# Redesigning an antibody against an Ada metal-binding domain

## The starting design

The target was a sequence from an Ada metal-binding domain-containing protein of Pseudomonadota: MDMGLDQDACWRAVVARDARFDGRFFTGVVSTGIYCRPVCPARTPKRENVVFHPTAAAAEASGLRACLRCRPETAPDFAGWRGET

The starting binder was an antibody Fv: VH: DVQLQESGPSLVKPSQTLSLTCSVTGDSSTIVLWSWIRKFPGNRLEYMGYVNLLGGADYNPSLKSRISITRDTSKNQYYLDLNSVTTEDTATYYCANRTLRYWGQGTLVTVSA VL: DIVLTQSPATLSVTPGNSVSLSCRASQSVDRNLHWYQQKSHESPRLLIKYASQSMSGIPSRFSGSGSGTDFTLSINSVETEDFGMYFCQQDTEKLATFGGGTKLEIK

A model of the two together, with the target as the first chain:
């Protein structure tokens, strides 16, 4: 999907809910239209429904809305990542 | 960047099917959900539904089984079909991405005998 | 369905003055409330996402606040280019809904 994102590494991080990747990419679930943090506590989606984005802004521009459980859109963390939007 | 443009008839007779095309240019490869919105006379906006990259769609219950939103990714085109139209379907129709960041210019469709 | 009620329906203002536009949701939409401007013969333009996050290129005189059910769009020192329709929109569910709009017009 996005340049510089290793798709298999991102997927393994999502399955494991690997906190080392929190804030490094976002998981888009095409079937539900939601994007999440890799550590989101919600059920792991099917791989075929998933796309990965480097920033929350990129996920939103693609048409995905923020997950209400993991709140990937939080202003302090997004604002601090200006160069990644 | 991403640009969207609606095309189709400006006049449709009652009971016919309204069919519109959204053509997408620019960096459309990053968009995964596409939607249709309409604005009625009097400035009321209605979200009609969306289609995702996998072909799944969700529709406004008020449109029930009259609506179909589909895609042809090889042409970068998305389609609206609204069956059995009445004069109450007269509106300006917009295509947009799901989060409504990118909008087409809008096309006025009048339903009249 | 979540109903968004915008008030006032019409707001007349002299350029240079400040205004606030209200959007109230029939149930909590958390921070998933977005603001759009639509000028005559143009498509809607996203101004503020997630209640308070300004989009790139939006003049700093526009700001948003609120969460839950009560939201405000503030315009400090209205300019003549600001006249038009303003809509709130929520997307806490799979289908978005819009408020009825506020028309901002010259006094």
């Amino acid at each position: 999907m996005d340049m510089g994102l290793d798709q298999d590494a991102c997927w393994r991080a999502v399955v494991a809910r690997d906190a080392r990747f929190d804030g490094r990419f976002f998981t888009g679930v095409v079937s539900t239209g939601i994007y999440c943090r890799p550590v989101c506590p919600a059920r792991t989606p099917k791989r075929e429904n998933v796309v990965f984005h480097p920033t929350a802004a990129a996920a939103e521009a693609s048409g995905l809305r923020a997950c209400l459980r993991c709140r990937p859109e939080t202003a302090p963390d997004f604002a601090g990542w200006r160069g990644e939007t | 960047d991403v640009q969207l443009q609606e095309s189709g008839p400006s006049l449709v007779k009652p009971s016919q099917t309204l069919s519109l095309t959204c053509s997408v240019t620019g960096d459309s490869s990053t968009i995964v959900l596409w939607s249709w919105i309409r604005k009625f006379p009097g400035n009321r906006l209605e979200y009609m539904g969306y289609v995702n990259l996998l072909g799944g769609a969700d529709y406004n219950p008020s449109l029930k089984s009259r609506i179909s939103i589909t895609r042809d990714t090889s042409k970068n085109q998305y389609y609206l079909d609204l069956n059995s139209v009445t004069t109450e379907d007269t509106a300006t129709y917009y295509c947009a991405n799901r989060t409504l960041r990118y909008w087409g210019q809008g096309t006025l469709v009048t339903v009249s005998a | 369905d979540i109903v968004l009620t915008q008030s006032p329906a019409t707001l007349s203002v002299t350029p240079g003055n400040s205004v606030s536009l209200s959007c109230r949701a029939s149930q909590s939409v958390d921070r998933n409330l977005h603001w759009y401007q639509q000028k005559s013969h143009e498509s809607p333009r996203l101004l503020i996402k997630y209640a308070s996050q300004s989009m790139s290129g939006i003049p700093s005189r526009f700001s948003g606040s609120g969460s839950g059910t009560d939201f405000t769009l503030s315009i400090n020192s209205v300019e003549t280019e600001d006249f038009g329709m303003y809509f709130c929109q929520q997307d806490t569910e799979k289908l978005a809904t819009f408020g009825g709009g506020t028309k901002l017009e010259i006094k």

Numbering runs sequentially along each chain, without an antibody numbering scheme. All structures and effects described here were computed, by predicting each complex and evaluating its interface, and none was measured.

The heavy chain lay over target residues E60 to R65, where a helix gives way to a loop, and also reached V30 and G33. Heavy V32 and L33 made backbone hydrogen bonds to target S62. Light Y50 rested against target E60, A66 and E73, while light D30 and K49 formed salt bridges with target R71 and E60, respectively.

Each round altered the reference, the best design so far, and was compared with it.

## Round 1: heavy L33R

L to R at heavy position 33 replaced a CDR-H1 leucine packed against target G33, G63 and L64. Predicted affinity fell sharply, and the change was dropped. The complex could no longer be modelled with confidence. A long, charged side chain probably suited this close, uncharged surface poorly.

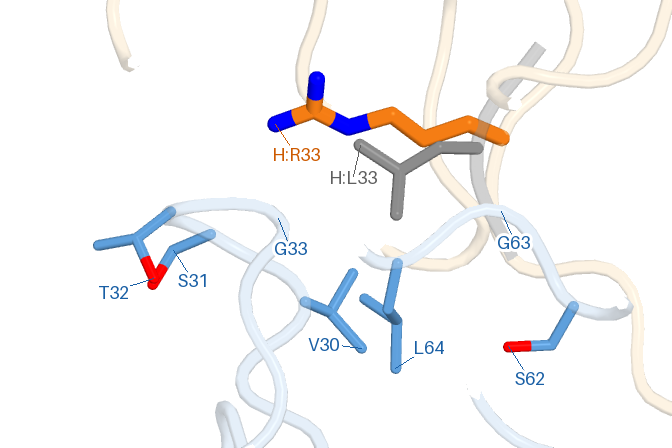
Heavy L33R near target G33, G63 and L64, with the old side chain gray, the new one orange and target residues blue. Each close-up shows one of several predicted models, with close polar atoms joined by dashes; the discussion ignores those that don't recur across predictions.

## Round 2: light Y50F

Light Y50, in CDR-L2, lay against target E60, A66 and E73 and hydrogen-bonded to the A66 backbone. With Y to F at position 50, predicted affinity rose, and this became the reference. Phenylalanine kept the packing without the hydrogen bond, suggesting that the ring mattered and that the hydroxyl did not repay the cost of leaving water.

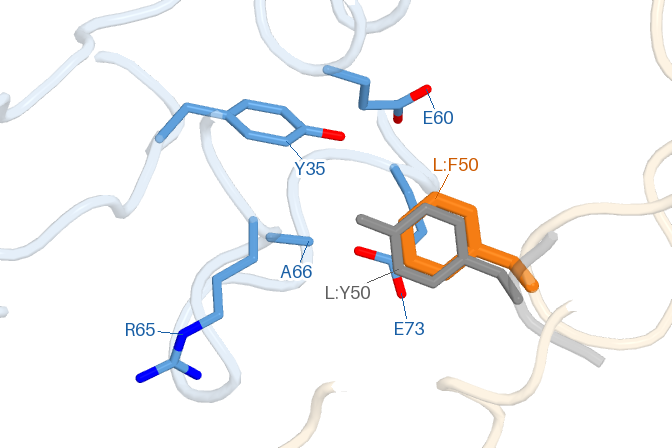
Light Y50F beside target E60, A66 and E73.

## Round 3: heavy R98I and light N32S

R to I at heavy position 98 removed a CDR-H3 arginine lying against target G63 and the like-charged R65. N to S at light position 32 shortened a hydrogen-bond partner of target R71. The pair was predicted to impair binding severely and was discarded. No reliable binding arrangement emerged, leaving the cause unclear.

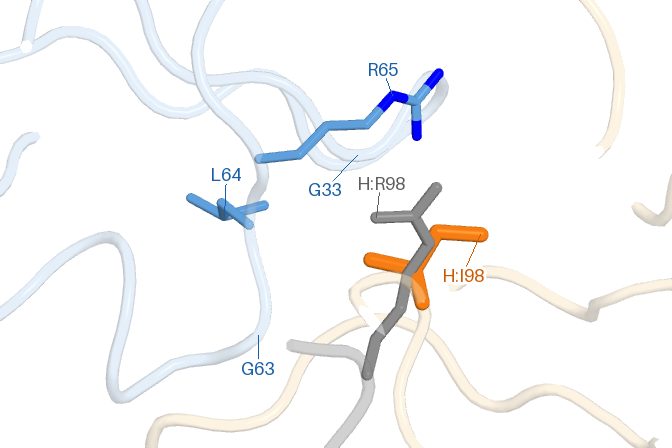
Heavy R98I with target G63, L64 and R65.

## Round 4: light T92W and K94Y

In CDR-L3, T to W at position 92 and K to Y at position 94 replaced a threonine whose backbone hydrogen-bonded to target R65 and a lysine that grazed it. Predicted affinity decreased, so the reference stood. Light W92 reached target L68, but the hydrogen bond vanished, and light Y94 remained marginal. The bulky rings may have displaced the loop.

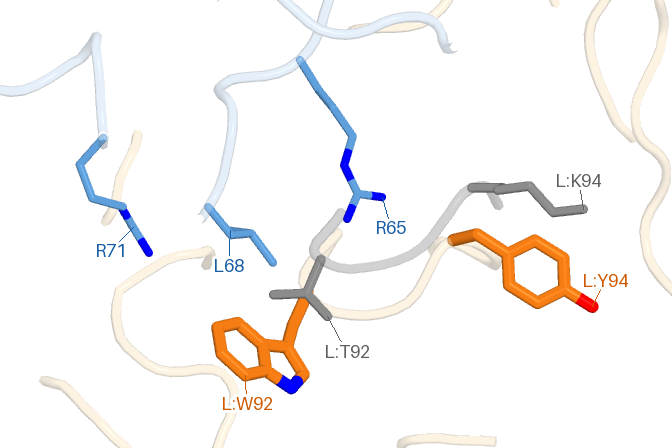
Light T92W and K94Y near target R65, L68 and R71.

## Round 5: heavy S29G, I31L and N52R

The heavy chain received S to G at position 29, I to L at position 31 and N to R at position 52. S29 had no lasting contact, I31 brushed target A61 and S62, and N52 rested on target V30. Predicted affinity fell steeply, and none was kept. Arginine may have crowded the valine, but the modelled complex was too uncertain to assign blame.

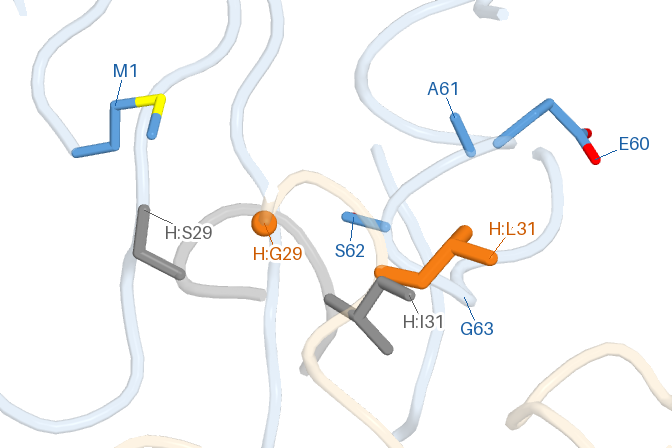
Heavy I31L and S29G near target M1, A61 and S62.

## Round 6: heavy T30N

T to N at heavy position 30 altered a residue that only skimmed target S62. Predicted affinity was essentially unchanged, and threonine stayed. The asparagine met target M3, but this contact near the chain's end apparently added little.

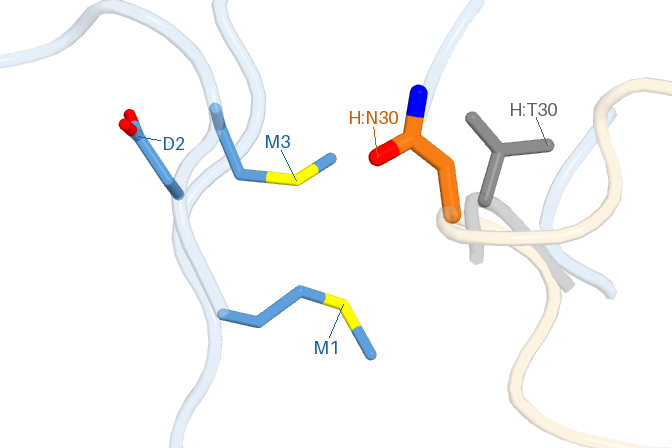
Heavy T30N beside target M1, D2 and M3.

## Round 7: heavy L33W and light K94Y

L to W at heavy position 33 enlarged the residue covering target G33, G63 and L64, while K to Y at light position 94 replaced the lysine grazing target R65. Together they were predicted to impair binding and were set aside. Both rings packed against target T32, with heavy W33 hydrogen-bonding to the target backbone at V30 and light Y94 at T32. However, contact with target L64 disappeared, and that nonpolar packing may have been worth more.

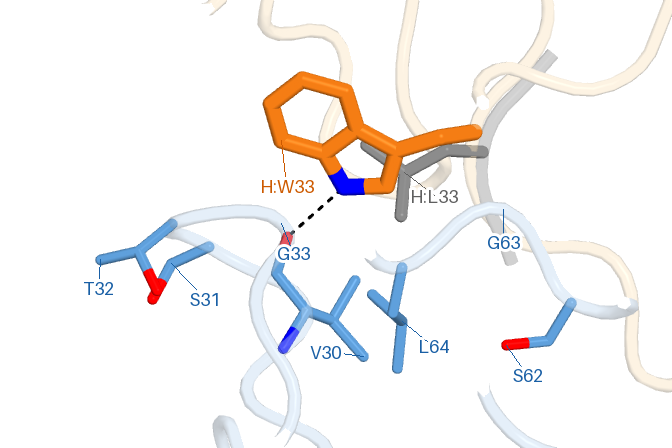
Heavy L33W among target V30, T32, G33, G63 and L64.

## Round 8: heavy L54G and N97S

Heavy L54 leaned on target V30, and heavy N97 hydrogen-bonded to the backbone of target A61. After L to G at position 54 and N to S at position 97, predicted affinity fell, and the reference was retained. Both contacts faded, probably because the smaller residues could not reach. Heavy R98 gained a hydrogen bond to target G33, but light T92 lost its bond to target R65.

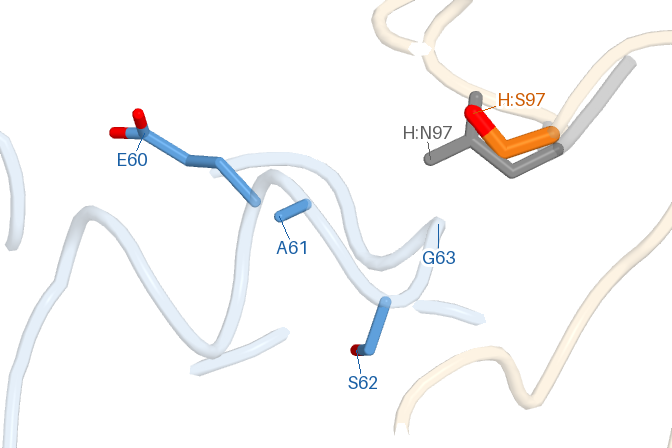
Heavy N97S near target E60, A61 and S62.

## Round 9: heavy L33V, heavy Y102N and light F50E

L to V at heavy position 33 and Y to N at heavy position 102 trimmed residues packed on target G33, G63 and L64, and on A61, respectively. F to E at light position 50 removed the ring beside target E60, A66 and E73. A large decrease in predicted affinity ruled out the set. No dependable complex was obtained, though lost packing and repulsion between glutamates were plausible causes.

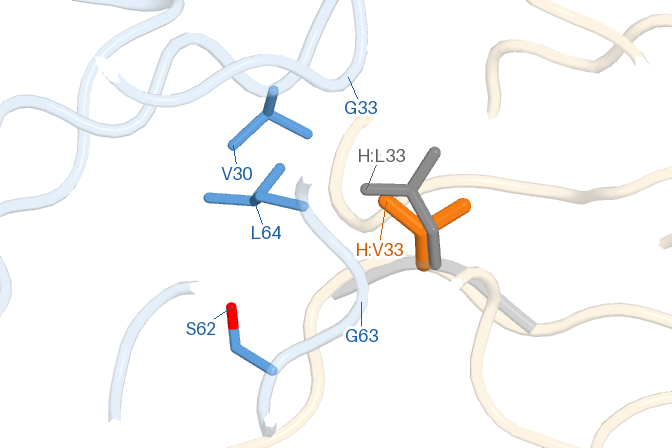
Heavy L33V with target G33, G63 and L64.

## Round 10: heavy L53I and R101Y

L to I at heavy position 53 altered a faint contact with target V30, and R to Y at heavy position 101 replaced a residue with no consistent partner. Predicted affinity increased, and both entered the reference. Heavy I53 remained peripheral, whereas Y101 packed against target E60 and A61 and hydrogen-bonded to E60. The tyrosine seemed the likelier contributor, although it was not tested alone.

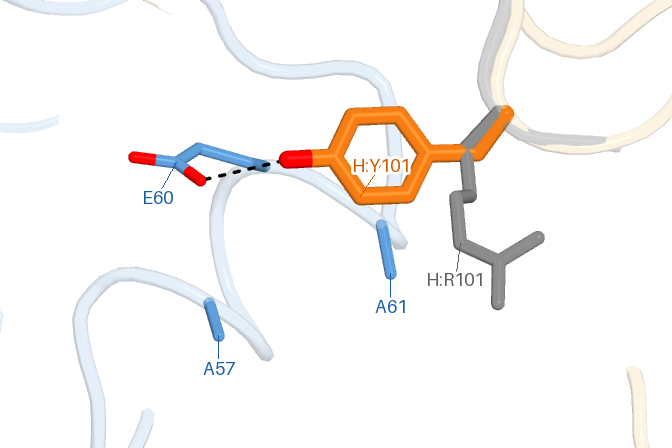
Heavy R101Y beside target A57, E60 and A61.

## Round 11: heavy Y101L and light D91Y

Y to L at heavy position 101 removed that ring from target E60 and A61, and D to Y at light position 91 enlarged a residue just touching target R65. The changes were predicted to impair binding and were not adopted. Light Y91 packed on R65, and light R31 gained a salt bridge to target E73, but heavy L101 retained only A61. Losing the grip on E60 probably outweighed these gains.

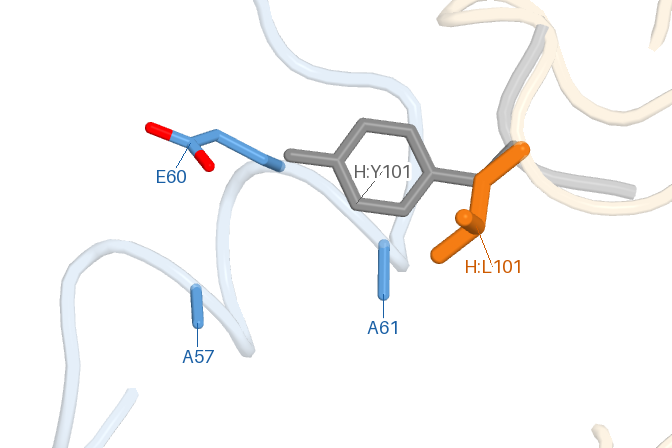
Heavy Y101L near target A57, E60 and A61.

## Round 12: heavy V32L, L33I and R98G

The heavy chain took V to L at position 32, L to I at position 33 and R to G at position 98. V32 had touched target V30, S62 and L64; L33 had covered G33, G63 and L64; and R98 had lain against G63 and R65. Predicted affinity rose, making this the reference.

Heavy L32 traded target V30 for V51 and kept its backbone bond to S62, while heavy I33 and G98 made only light contact. Light D91, T92 and K94 settled against target R65, L68 and T32, respectively. Removing the arginine may have eased repulsion and made room, although its removal in round 3, in different company, had fared badly. No single change could be credited.

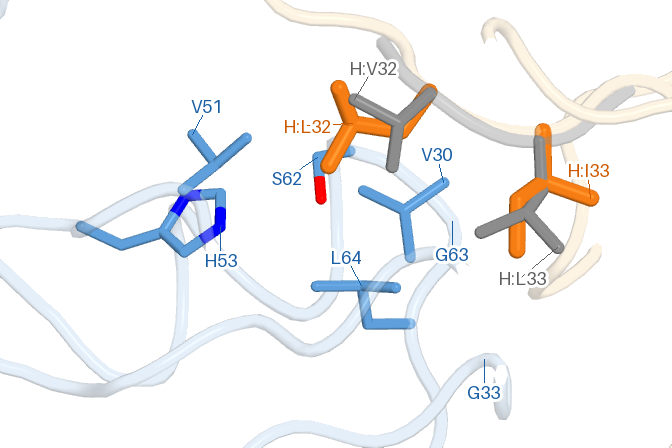
Heavy V32L and L33I with target V30, V51, S62 and L64.

## Round 13: heavy L32E, light R31Q and light F50S

L to E at heavy position 32 put a charge against target V51, S62 and L64. In the light chain, R to Q at position 31 altered a glancing contact with target R71, and F to S at position 50 removed the ring from target E60, A66 and E73. Predicted affinity decreased greatly, and the reference held. Heavy E32 hydrogen-bonded to target H53 and S62 but left L64, light S50 lost contact, and light T92 and E93 lost their backbone bonds to target R65. The new polar contacts apparently could not replace what was lost.

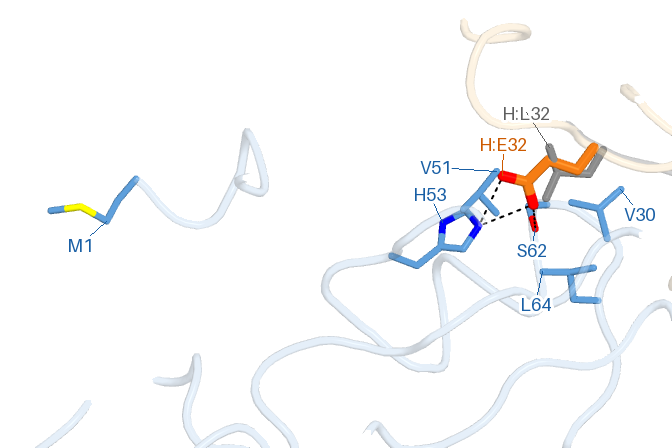
Heavy L32E among target V51, H53, S62 and L64.

## Round 14: heavy T30I and light N32H

T to I at heavy position 30 and N to H at light position 32 changed residues that now rested on target M1 and brushed target A66 and L68, respectively. Predicted affinity held about level, so neither was kept. Isoleucine maintained the M1 contact, and histidine packed more fully on A66 and L68, with no evident net benefit.

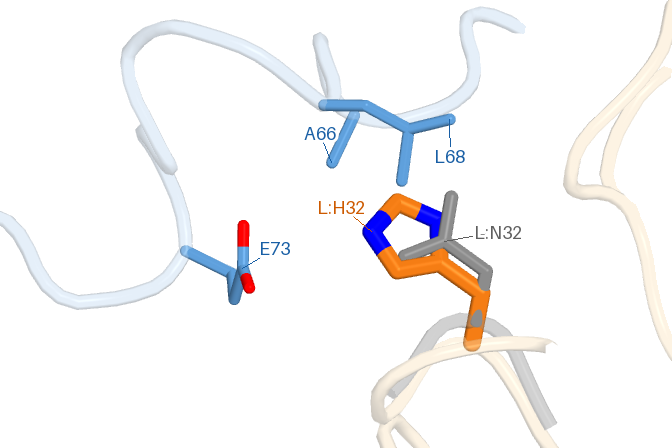
Light N32H near target A66, L68 and E73.

## Round 15: heavy T30I, heavy L54V and light T92G

T to I at heavy position 30 was combined with L to V at heavy position 54 and T to G at light position 92. The old residues had contacted target M1, V30 and N49, and R65 and L68, respectively. Predicted affinity fell, and the set was rejected. All three positions loosened, and light positions 92 and 93 lost their backbone bonds to R65. Valine was probably too short, and glycine may have made CDR-L3 too flexible.

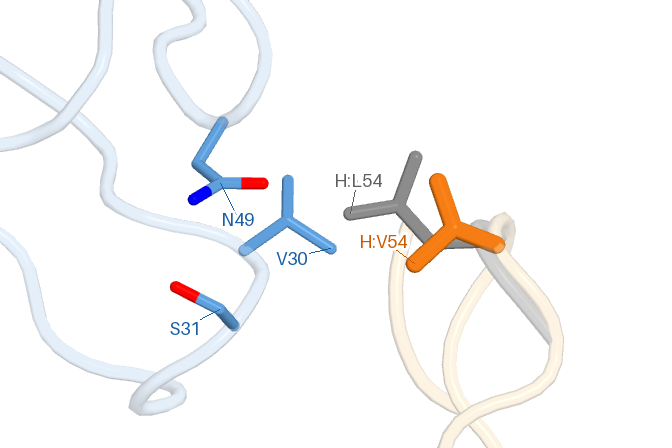
Heavy L54V beside target V30, S31 and N49.

## The final design

The best design came from round 12: VH: DVQLQESGPSLVKPSQTLSLTCSVTGDSSTILIWSWIRKFPGNRLEYMGYVNILGGADYNPSLKSRISITRDTSKNQYYLDLNSVTTEDTATYYCANGTLYYWGQGTLVTVSA VL: DIVLTQSPATLSVTPGNSVSLSCRASQSVDRNLHWYQQKSHESPRLLIKFASQSMSGIPSRFSGSGSGTDFTLSINSVETEDFGMYFCQQDTEKLATFGGGTKLEIK

It carried heavy V32L, L33I, L53I, R98G and R101Y, with light Y50F. Its interface was modelled with confidence, and its predicted affinity was far higher than at the start.

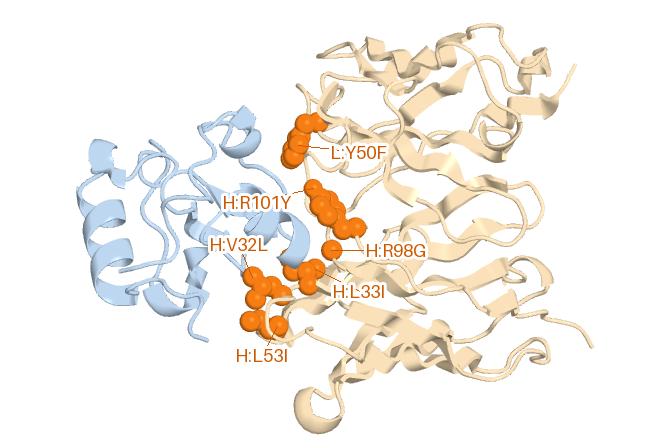
The final complex, with the target pale blue, the binder pale orange and side chains that differ from the start as orange spheres.

## What this target wants

The predictions favored a binder that gripped target E60 to A66 through packing and backbone hydrogen bonds. Medium-sized aliphatic residues suited heavy positions 32, 33 and 54, facing the patch formed by target V30, V51, G63 and L64. Aromatic rings suited the area around target E60, with phenylalanine at light 50 and tyrosine at heavy 101 and 102. The best design also kept heavy N97 bonded to target A61, light T92 and E93 bonded to target R65, and the salt bridges of light D30 and K49, with glycine at heavy 98.

The predictions disfavored charge at heavy 32 or 33, tryptophan at heavy 33, shortening heavy 54, removing the ring at light 50 or heavy 101, and tryptophan or glycine at light 92. Most of these changes were tested only in combination, so the evidence against any one of them remained tentative.